Substitutions in a minibinder against a bacterial nitroreductase domain-containing protein

The target is a bacterial nitroreductase domain-containing protein.

Target sequence: MNPEFIFSQEGEIPLSAPDLKSGKPLMQALSERSTHREFSEEMLSHEHLSGLLWAACGINRPESGKRTAPSARNWQDVQVYVFMKEGIYLYDEAGHKLVQVVAGDHRKASGMQDFVEKAPVNLVYVSDYDRMKEAQEKPLYSGLSTGYISQNVYLYCASEGLNTVMRAMVDREAMHSLMKLKPSQHVVGAQTVGYRP

Starting binder sequence: SDPFEQFTHLSEGSKDRLRELRARYKRLQHRLIELLAEGNPEHDAEMAQLRQLQQETFAQMFAIAGDDIYGFFDIGD

Predicted starting complex, target first:
Amino acid sequence: MNPEFIFSQEGEIPLSAPDLKSGKPLMQALSERSTHREFSEEMLSHEHLSGLLWAACGINRPESGKRTAPSARNWQDVQVYVFMKEGIYLYDEAGHKLVQVVAGDHRKASGMQDFVEKAPVNLVYVSDYDRMKEAQEKPLYSGLSTGYISQNVYLYCASEGLNTVMRAMVDREAMHSLMKLKPSQHVVGAQTVGYRP
Amino acid sequence: SDPFEQFTHLSEGSKDRLRELRARYKRLQHRLIELLAEGNPEHDAEMAQLRQLQQETFAQMFAIAGDDIYGFFDIGD
Repeated sequence: MNPEFIFSQEGEIPLSAPDLKSGKPLMQALSERSTHREFSEEMLSHEHLSGLLWAACGINRPESGKRTAPSARNWQDVQVYVFMKEGIYLYDEAGHKLVQVVAGDHRKASGMQDFVEKAPVNLVYVSDYDRMKEAQEKPLYSGLSTGYISQNVYLYCASEGLNTVMRAMVDREAMHSLMKLKPSQHVVGAQTVGYRP
Repeated sequence: SDPFEQFTHLSEGSKDRLRELRARYKRLQHRLIELLAEGNPEHDAEMAQLRQLQQETFAQMFAIAGDDIYGFFDIGD
């Protein structure tokens, strides 16, 4: 983490407002979107980290609390955890901030590829089944919710010139314990983000 | 589910070997995460050995599957 993040306070990192005037037109971002598996070790700027998380599932309708990514019946079942050198953080979309869950570098735990430990940011998508009270096919809906968030991240990265890859092979049981998740929470997948090397 | 279904061009023997290697890879990762969660520096040597074994296991999978191996780890294009 760069020094400005550290100055905020131990345990919480407030994020700057997203720049809604930046980036490429949507059709250009779509034309450029692809998977990249190479990453610089350089940490994302504060602005890139903030914009990334807002694009993923930030609140874009403050009065209703609705997010940039949809979910069935607005269940908002998926939460985004951020694995960085300094720790594991939960993205708090209502406060637009990161809240530390675990201190220290646990990036190796978020995936099985060698780039996972090199890249500055690994997002981990966690569905809370308690948010989908009456759903009959919770794995299906959690996958859809995750897909919307993940594609928003892909498009943000294409728009800003960042590299990203969505990953499914994670040790869900071990990560559940490490991340201190509740029994209702389920790790769906992970997504690596970083600059071009 | 069984990711070997996506490797329809490989022999059954190769798929069986990949299943064994994948299981070994996952066991190594699980142990690494347990040690990470403990945060005890006395485990650093064990963690380094486990990381090396995991890399060797990946190399064996790559020797069988080539670039198709990345389909085990991610869902990108």

All structures and effects below are computed predictions, not measurements, and real binding may differ.

Step 1 combines Phe72Val in binder helix 3 with Asp74Glu in the C-terminal loop, and predicted binding is improved. Position 72 only grazes target Met169 with either side chain. Glu74 keeps the salt bridge to target Arg37 and the contact with Val165, leaves Arg167, and adds packing against Arg37 and a hydrogen bond to Gln113. Binder Phe73 also trades a backbone hydrogen bond to target Gln113 for one to Met169. The longer acid may reach its partners more easily, although neither substitution is tested alone. Both enter the baseline, the best design so far, on which the next step is built.

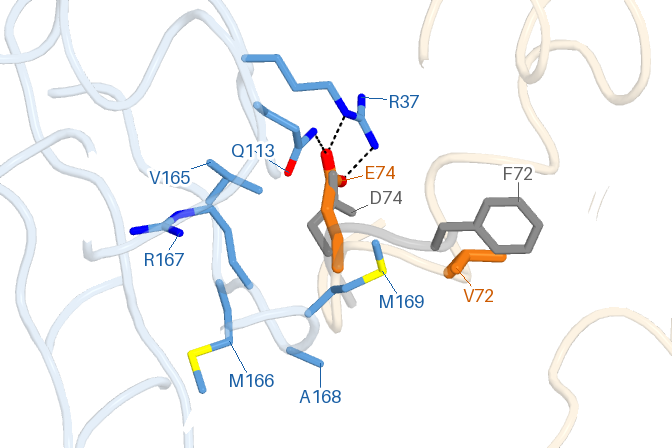
Asp74Glu and Phe72Val, with old side chains gray, new ones orange, and target residues including Arg37, Gln113, Val165 and Met169 blue. In every panel, a dashed line is a polar contact in that particular model; only those that persist from model to model count as bonds in the text.

Step 2 places Glu74Phe and Ile75Phe in the loop, and the predicted effect is strongly negative. The variant has no reliable pose, so its contacts are unknown. Phe74 cannot form the salt bridge to target Arg37, and a ring at position 75 might disturb the backbone pairing with target Met166. The baseline is kept.

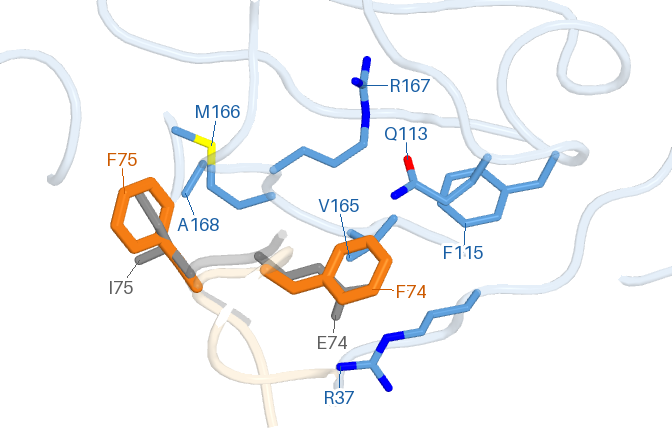
Glu74Phe and Ile75Phe with target Arg37, Gln113, Val165, Met166 and Ala168.

In step 3, Glu74Ser alone is computed to be highly unfavorable. The binder can no longer be placed with confidence. Serine is short and neutral, which suggests that the interface depends on an acid able to reach target Arg37. Glu74 stays.

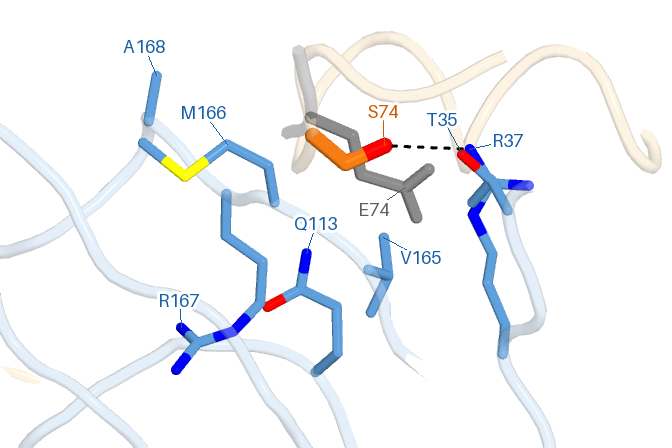
Glu74Ser with target Arg37, Gln113 and Val165.

Step 4 pairs Gln29Ile in helix 1 with Asp77Tyr at the C-terminus, and predicted binding is much weaker. In the baseline, Gln29 hydrogen bonds to the target backbone at Lys108 and Gly111, while Asp77 forms a salt bridge with target Arg33 and hydrogen bonds with Thr35. Isoleucine lacks the amide and tyrosine lacks the charge. Either loss could matter, and no dependable pose is available to distinguish them. Neither substitution is kept.

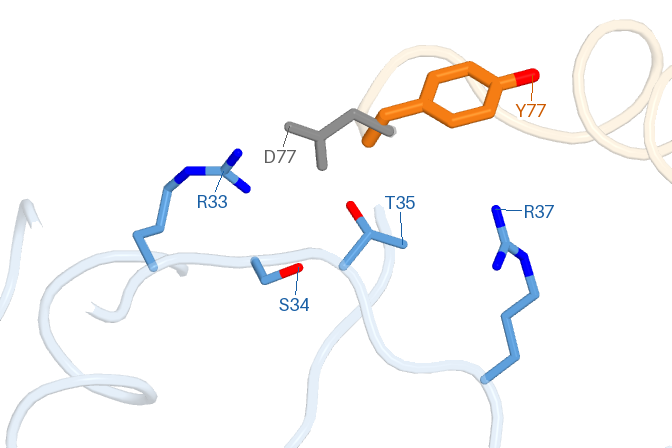
Asp77Tyr with target Arg33, Ser34, Thr35 and Arg37.

With His30Tyr in helix 1 and Phe73Trp in helix 3, step 5 has a large negative predicted effect. His30 hydrogen bonds to target Asp171 in the baseline, and Phe73 rests against target Gln113 and Met169 while pairing with the backbone of Ala168 and Met169. The larger rings may fit poorly, but the placement of the variant is too uncertain to show this. The baseline stands.

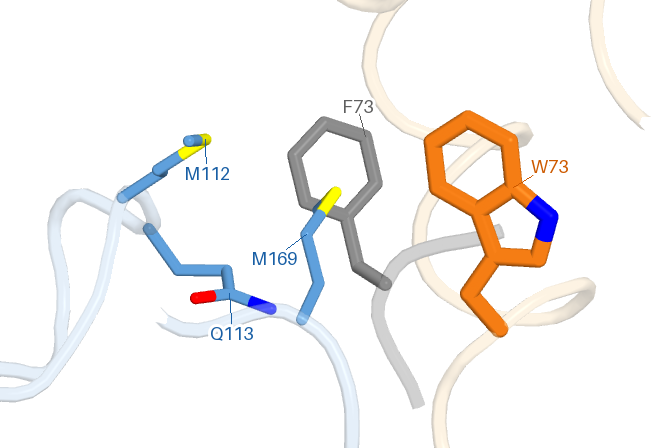
Phe73Trp with target Met112, Gln113 and Met169.

Step 6 introduces Arg51Lys and Gln55Ser in helix 2, a pair computed to be favorable. Lys51 preserves the packing and salt bridge that arginine makes with target Glu117, and Ser55, like glutamine, makes only marginal contact with target Asp114. These contacts do not explain the gain. Both substitutions are carried forward.

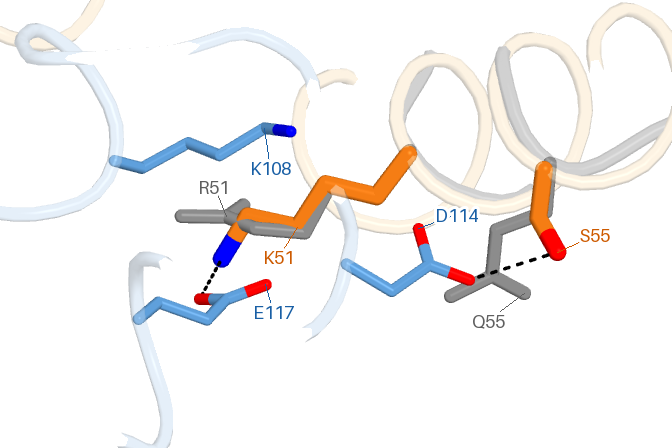
Arg51Lys and Gln55Ser with target Lys108, Asp114 and Glu117.

In step 7, Leu36Tyr in helix 1 and Lys51Gly in helix 2 greatly reduce predicted binding. The baseline has Leu36 against target Lys108 and Ala109, and the variant yields no trustworthy complex. Tyrosine may crowd that site, while glycine removes the charge facing target Glu117 and tends to destabilize helices. Both are discarded.

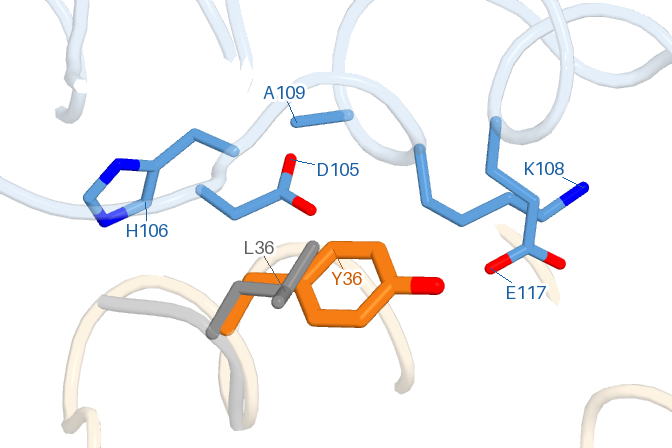
Leu36Tyr, with the variant laid onto the baseline pose, near target Asp105, His106, Lys108 and Ala109.

Step 8 makes the single substitution Arg22Met in helix 1, and predicted binding is stronger. Both side chains lie against target Met169, but methionine offers a flexible, uncharged surface that probably suits this nonpolar partner better. The hydrogen bond from binder Glu74 to target Gln113 also reappears in this structure. Met22 joins the baseline.

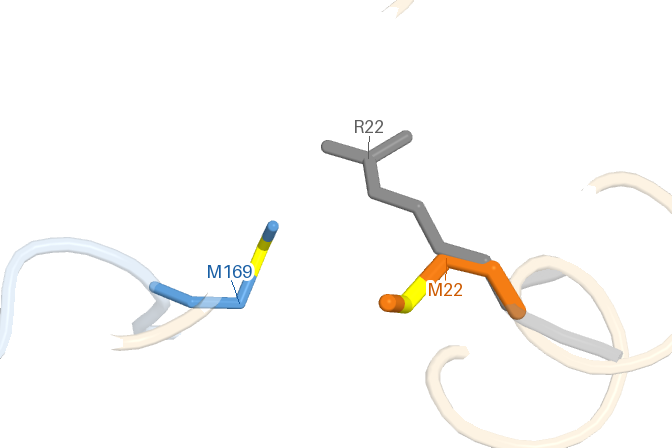
Arg22Met with target Met169.

For His30Arg in helix 1, step 9, the predicted effect is positive. Histidine touches and hydrogen bonds to target Asp171. Arginine forms salt bridges with both Asp171 and Glu173 of the target and also contacts Ala174. A long side chain with a dependable positive charge appears to match this acidic patch better than a mostly neutral ring. Arg30 is retained.

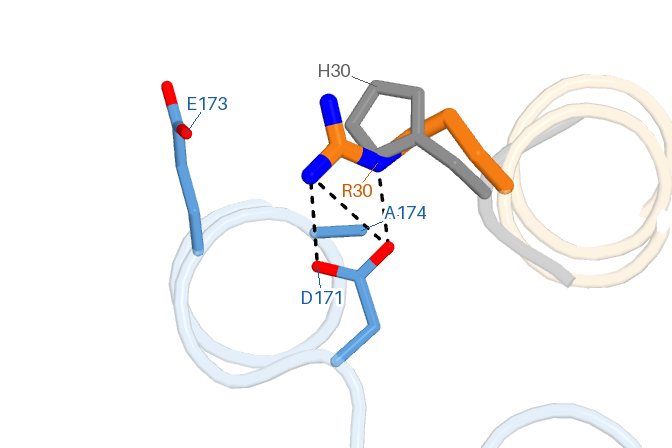
His30Arg with target Asp171, Glu173 and Ala174.

Step 10 combines Tyr70Met in helix 3 with the terminal Asp77Tyr, and predicted binding is sharply reduced. Met70 contacts target Arg37 as tyrosine does. Tyr77 makes backbone hydrogen bonds to target Arg33 and Thr35, but the salt bridge and side-chain hydrogen bonds of the aspartate are gone. That loss is a plausible cause, though a contribution from position 70 cannot be excluded. The pair is dropped.

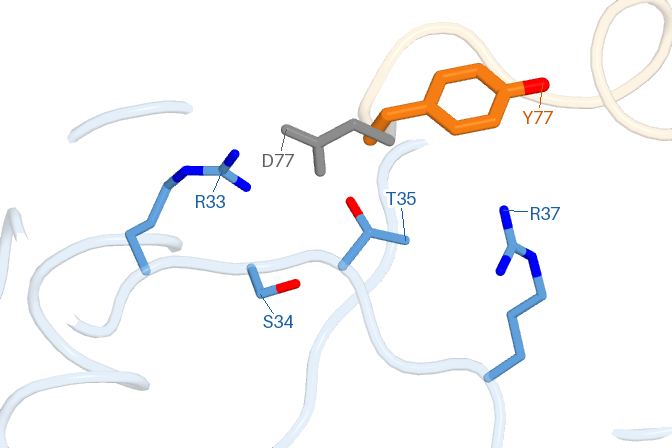
Asp77Tyr beside target Arg33, Ser34, Thr35 and Arg37.

In step 11, Leu32Asp in helix 1 is computed to be very unfavorable. Leucine scarcely reaches target Lys108, whereas aspartate lies against it and forms a salt bridge. However, binder Gln54 loses its hydrogen bond to that lysine, and the backbone of binder Ile75 loses one to target Tyr154. The new ion pair may simply displace an existing partner, at the cost of desolvating a charge and placing a poor helix former in helix 1. Leu32 remains.

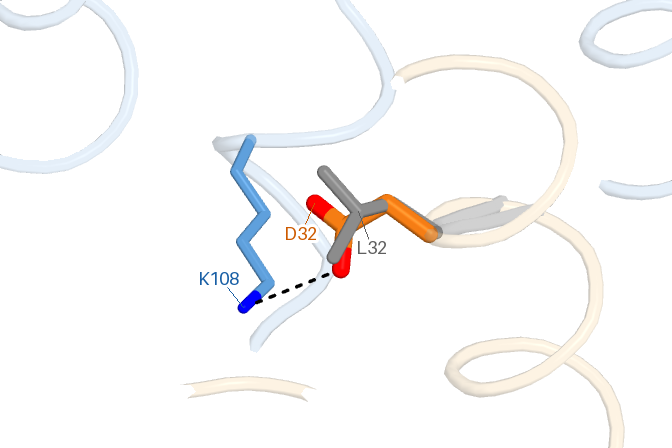
Leu32Asp with target Lys108.

Step 12 applies Phe73Trp and Glu74Arg where helix 3 meets the loop, and predicted binding is far weaker. Trp73 still touches target Gln113 and Met169 but loses contact with Met112 and the backbone pairing with Ala168 and Met169. Arg74 puts a positive charge beside target Arg37, presumably turning attraction into repulsion. Both changes could contribute, and neither is adopted.

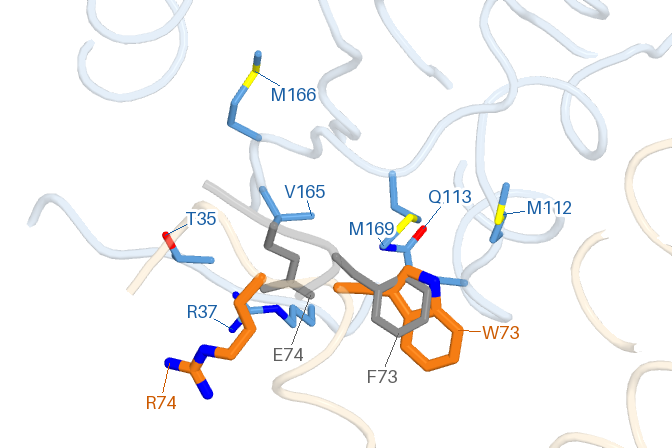
Phe73Trp and Glu74Arg with target Arg37, Met112, Gln113 and Met169.

The predicted effect of step 13, Gln54Tyr in helix 2, is strongly negative. Tyrosine gives up the hydrogen bond to target Lys108, settling against Met112 and Gln113 and bonding to the backbone of the latter. Binder Leu28, Gln29 and Leu32 gain contacts, but binder Tyr25 loses its hydrogen bond to target Met112, and binder Lys26 parts from target Met112 and Met169. The ring seems to disturb the seating of helix 1. Gln54 is kept.

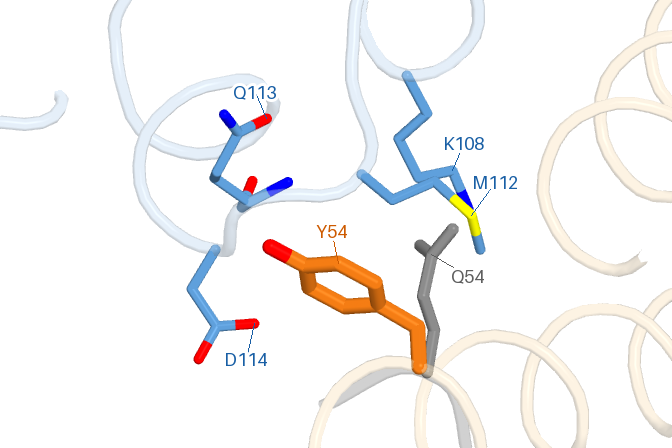
Gln54Tyr with target Lys108, Met112, Gln113 and Asp114.

Step 14 joins Phe73Arg in helix 3 to the terminal Asp77Ser, and predicted binding is much reduced. No well-defined arrangement emerges. Judging from the baseline, arginine would bring a charge next to target Met112 and Met169, and serine would forfeit the salt bridge to target Arg33. The baseline is unchanged.

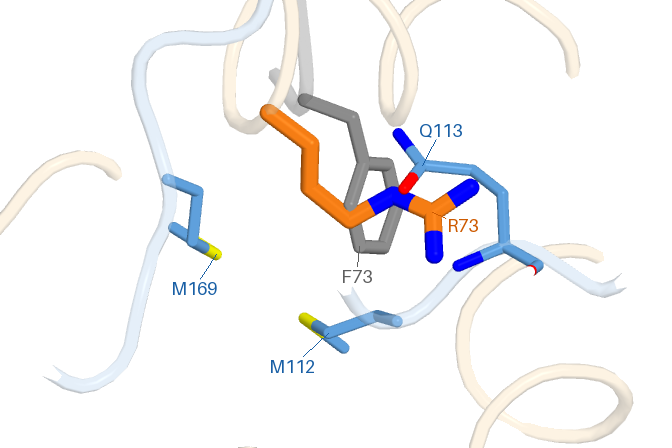
Phe73Arg with target Met112, Gln113 and Met169.

In step 15, Tyr25Leu in helix 1 and Ser55Glu in helix 2 improve predicted binding. Leu25 stays against target Met112 without the tyrosine's hydrogen bond to its backbone. Ser55, which in the current baseline hydrogen bonds to target Asp114, gives way to a glutamate that rests against that residue despite their like charges. Binder Gln29 gains a hydrogen bond to the backbone of target Ala109, and binder Gln54 and Phe58 now reach target Met112 and Gln113, respectively, while binder Lys26 and Ile75 lose some contacts. A better overall fit around the target's Met112 loop may account for the result. Both substitutions enter the baseline.

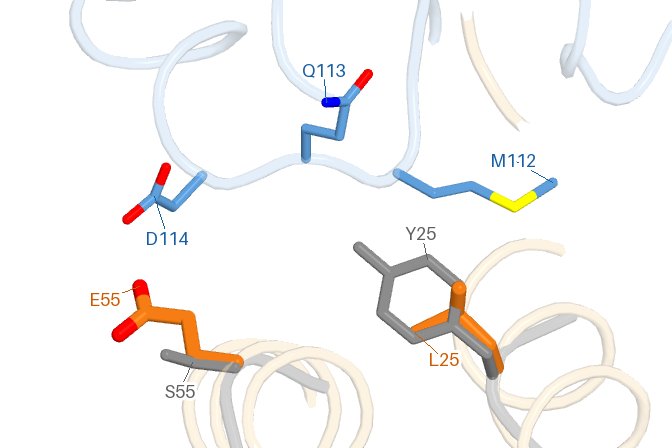
Tyr25Leu and Ser55Glu with target Met112, Gln113 and Asp114.

Step 16, Leu36Trp in helix 1 with Tyr70Asp in helix 3, is computed to be highly unfavorable. Trp36 keeps contact with target Lys108, exchanges Ala109 for His106 and hydrogen bonds to the backbone of Asp105. Asp70 adds a salt bridge to target Arg37. Meanwhile, binder Leu25 and Gln54 separate from target Met112, and binder Glu55 from target Asp114, so the new polar contacts may come at the expense of more useful packing. Neither substitution is retained.

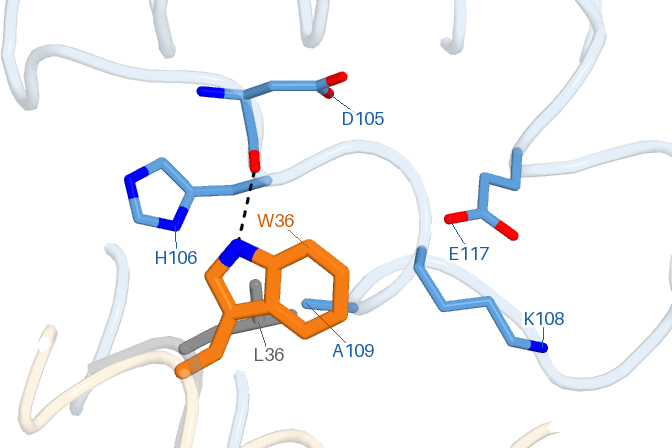
Leu36Trp with target Asp105, His106, Lys108 and Ala109.

The best design overall is that of step 15, with much stronger predicted binding than the start. It differs from the start by Arg22Met, Tyr25Leu, His30Arg, Arg51Lys, Gln55Glu, Phe72Val and Asp74Glu.

Final binder sequence: SDPFEQFTHLSEGSKDRLRELMARLKRLQRRLIELLAEGNPEHDAEMAQLKQLQEETFAQMFAIAGDDIYGVFEIGD

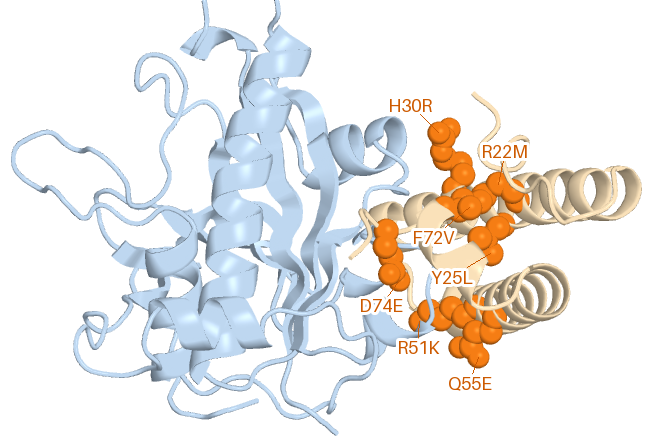
The whole final complex, with the target pale blue, the binder pale orange, and side chains that differ from the start as orange spheres.

The predictions favor an acidic binder tail, with Glu74 facing target Arg37 and Asp77 facing target Arg33 and Thr35, while binder Phe73 and Ile75 pair with the target backbone between Met166 and Met169. Of these, only position 74 is tested alone. On the helices, single substitutions support a nonpolar Met22 against target Met169, a cationic Arg30 at target Asp171 and Glu173, and Leu32 and Gln54 near target Lys108. The modelled interface also uses binder Leu25 against target Met112, the amide of binder Gln29 against the target backbone, nonpolar binder Ile33 and Leu36 around target Ala109, and a positive charge at position 51 opposite target Glu117.

The predictions disfavor removing the acid at binder position 74, aspartate at 32 and tyrosine at 54. Paired substitutions argue, less directly, against replacing Phe73 or Asp77 and against large aromatics at 36. An added salt bridge or hydrogen bond is not enough to improve predicted binding when the existing fit around target Lys108 and Met112 suffers.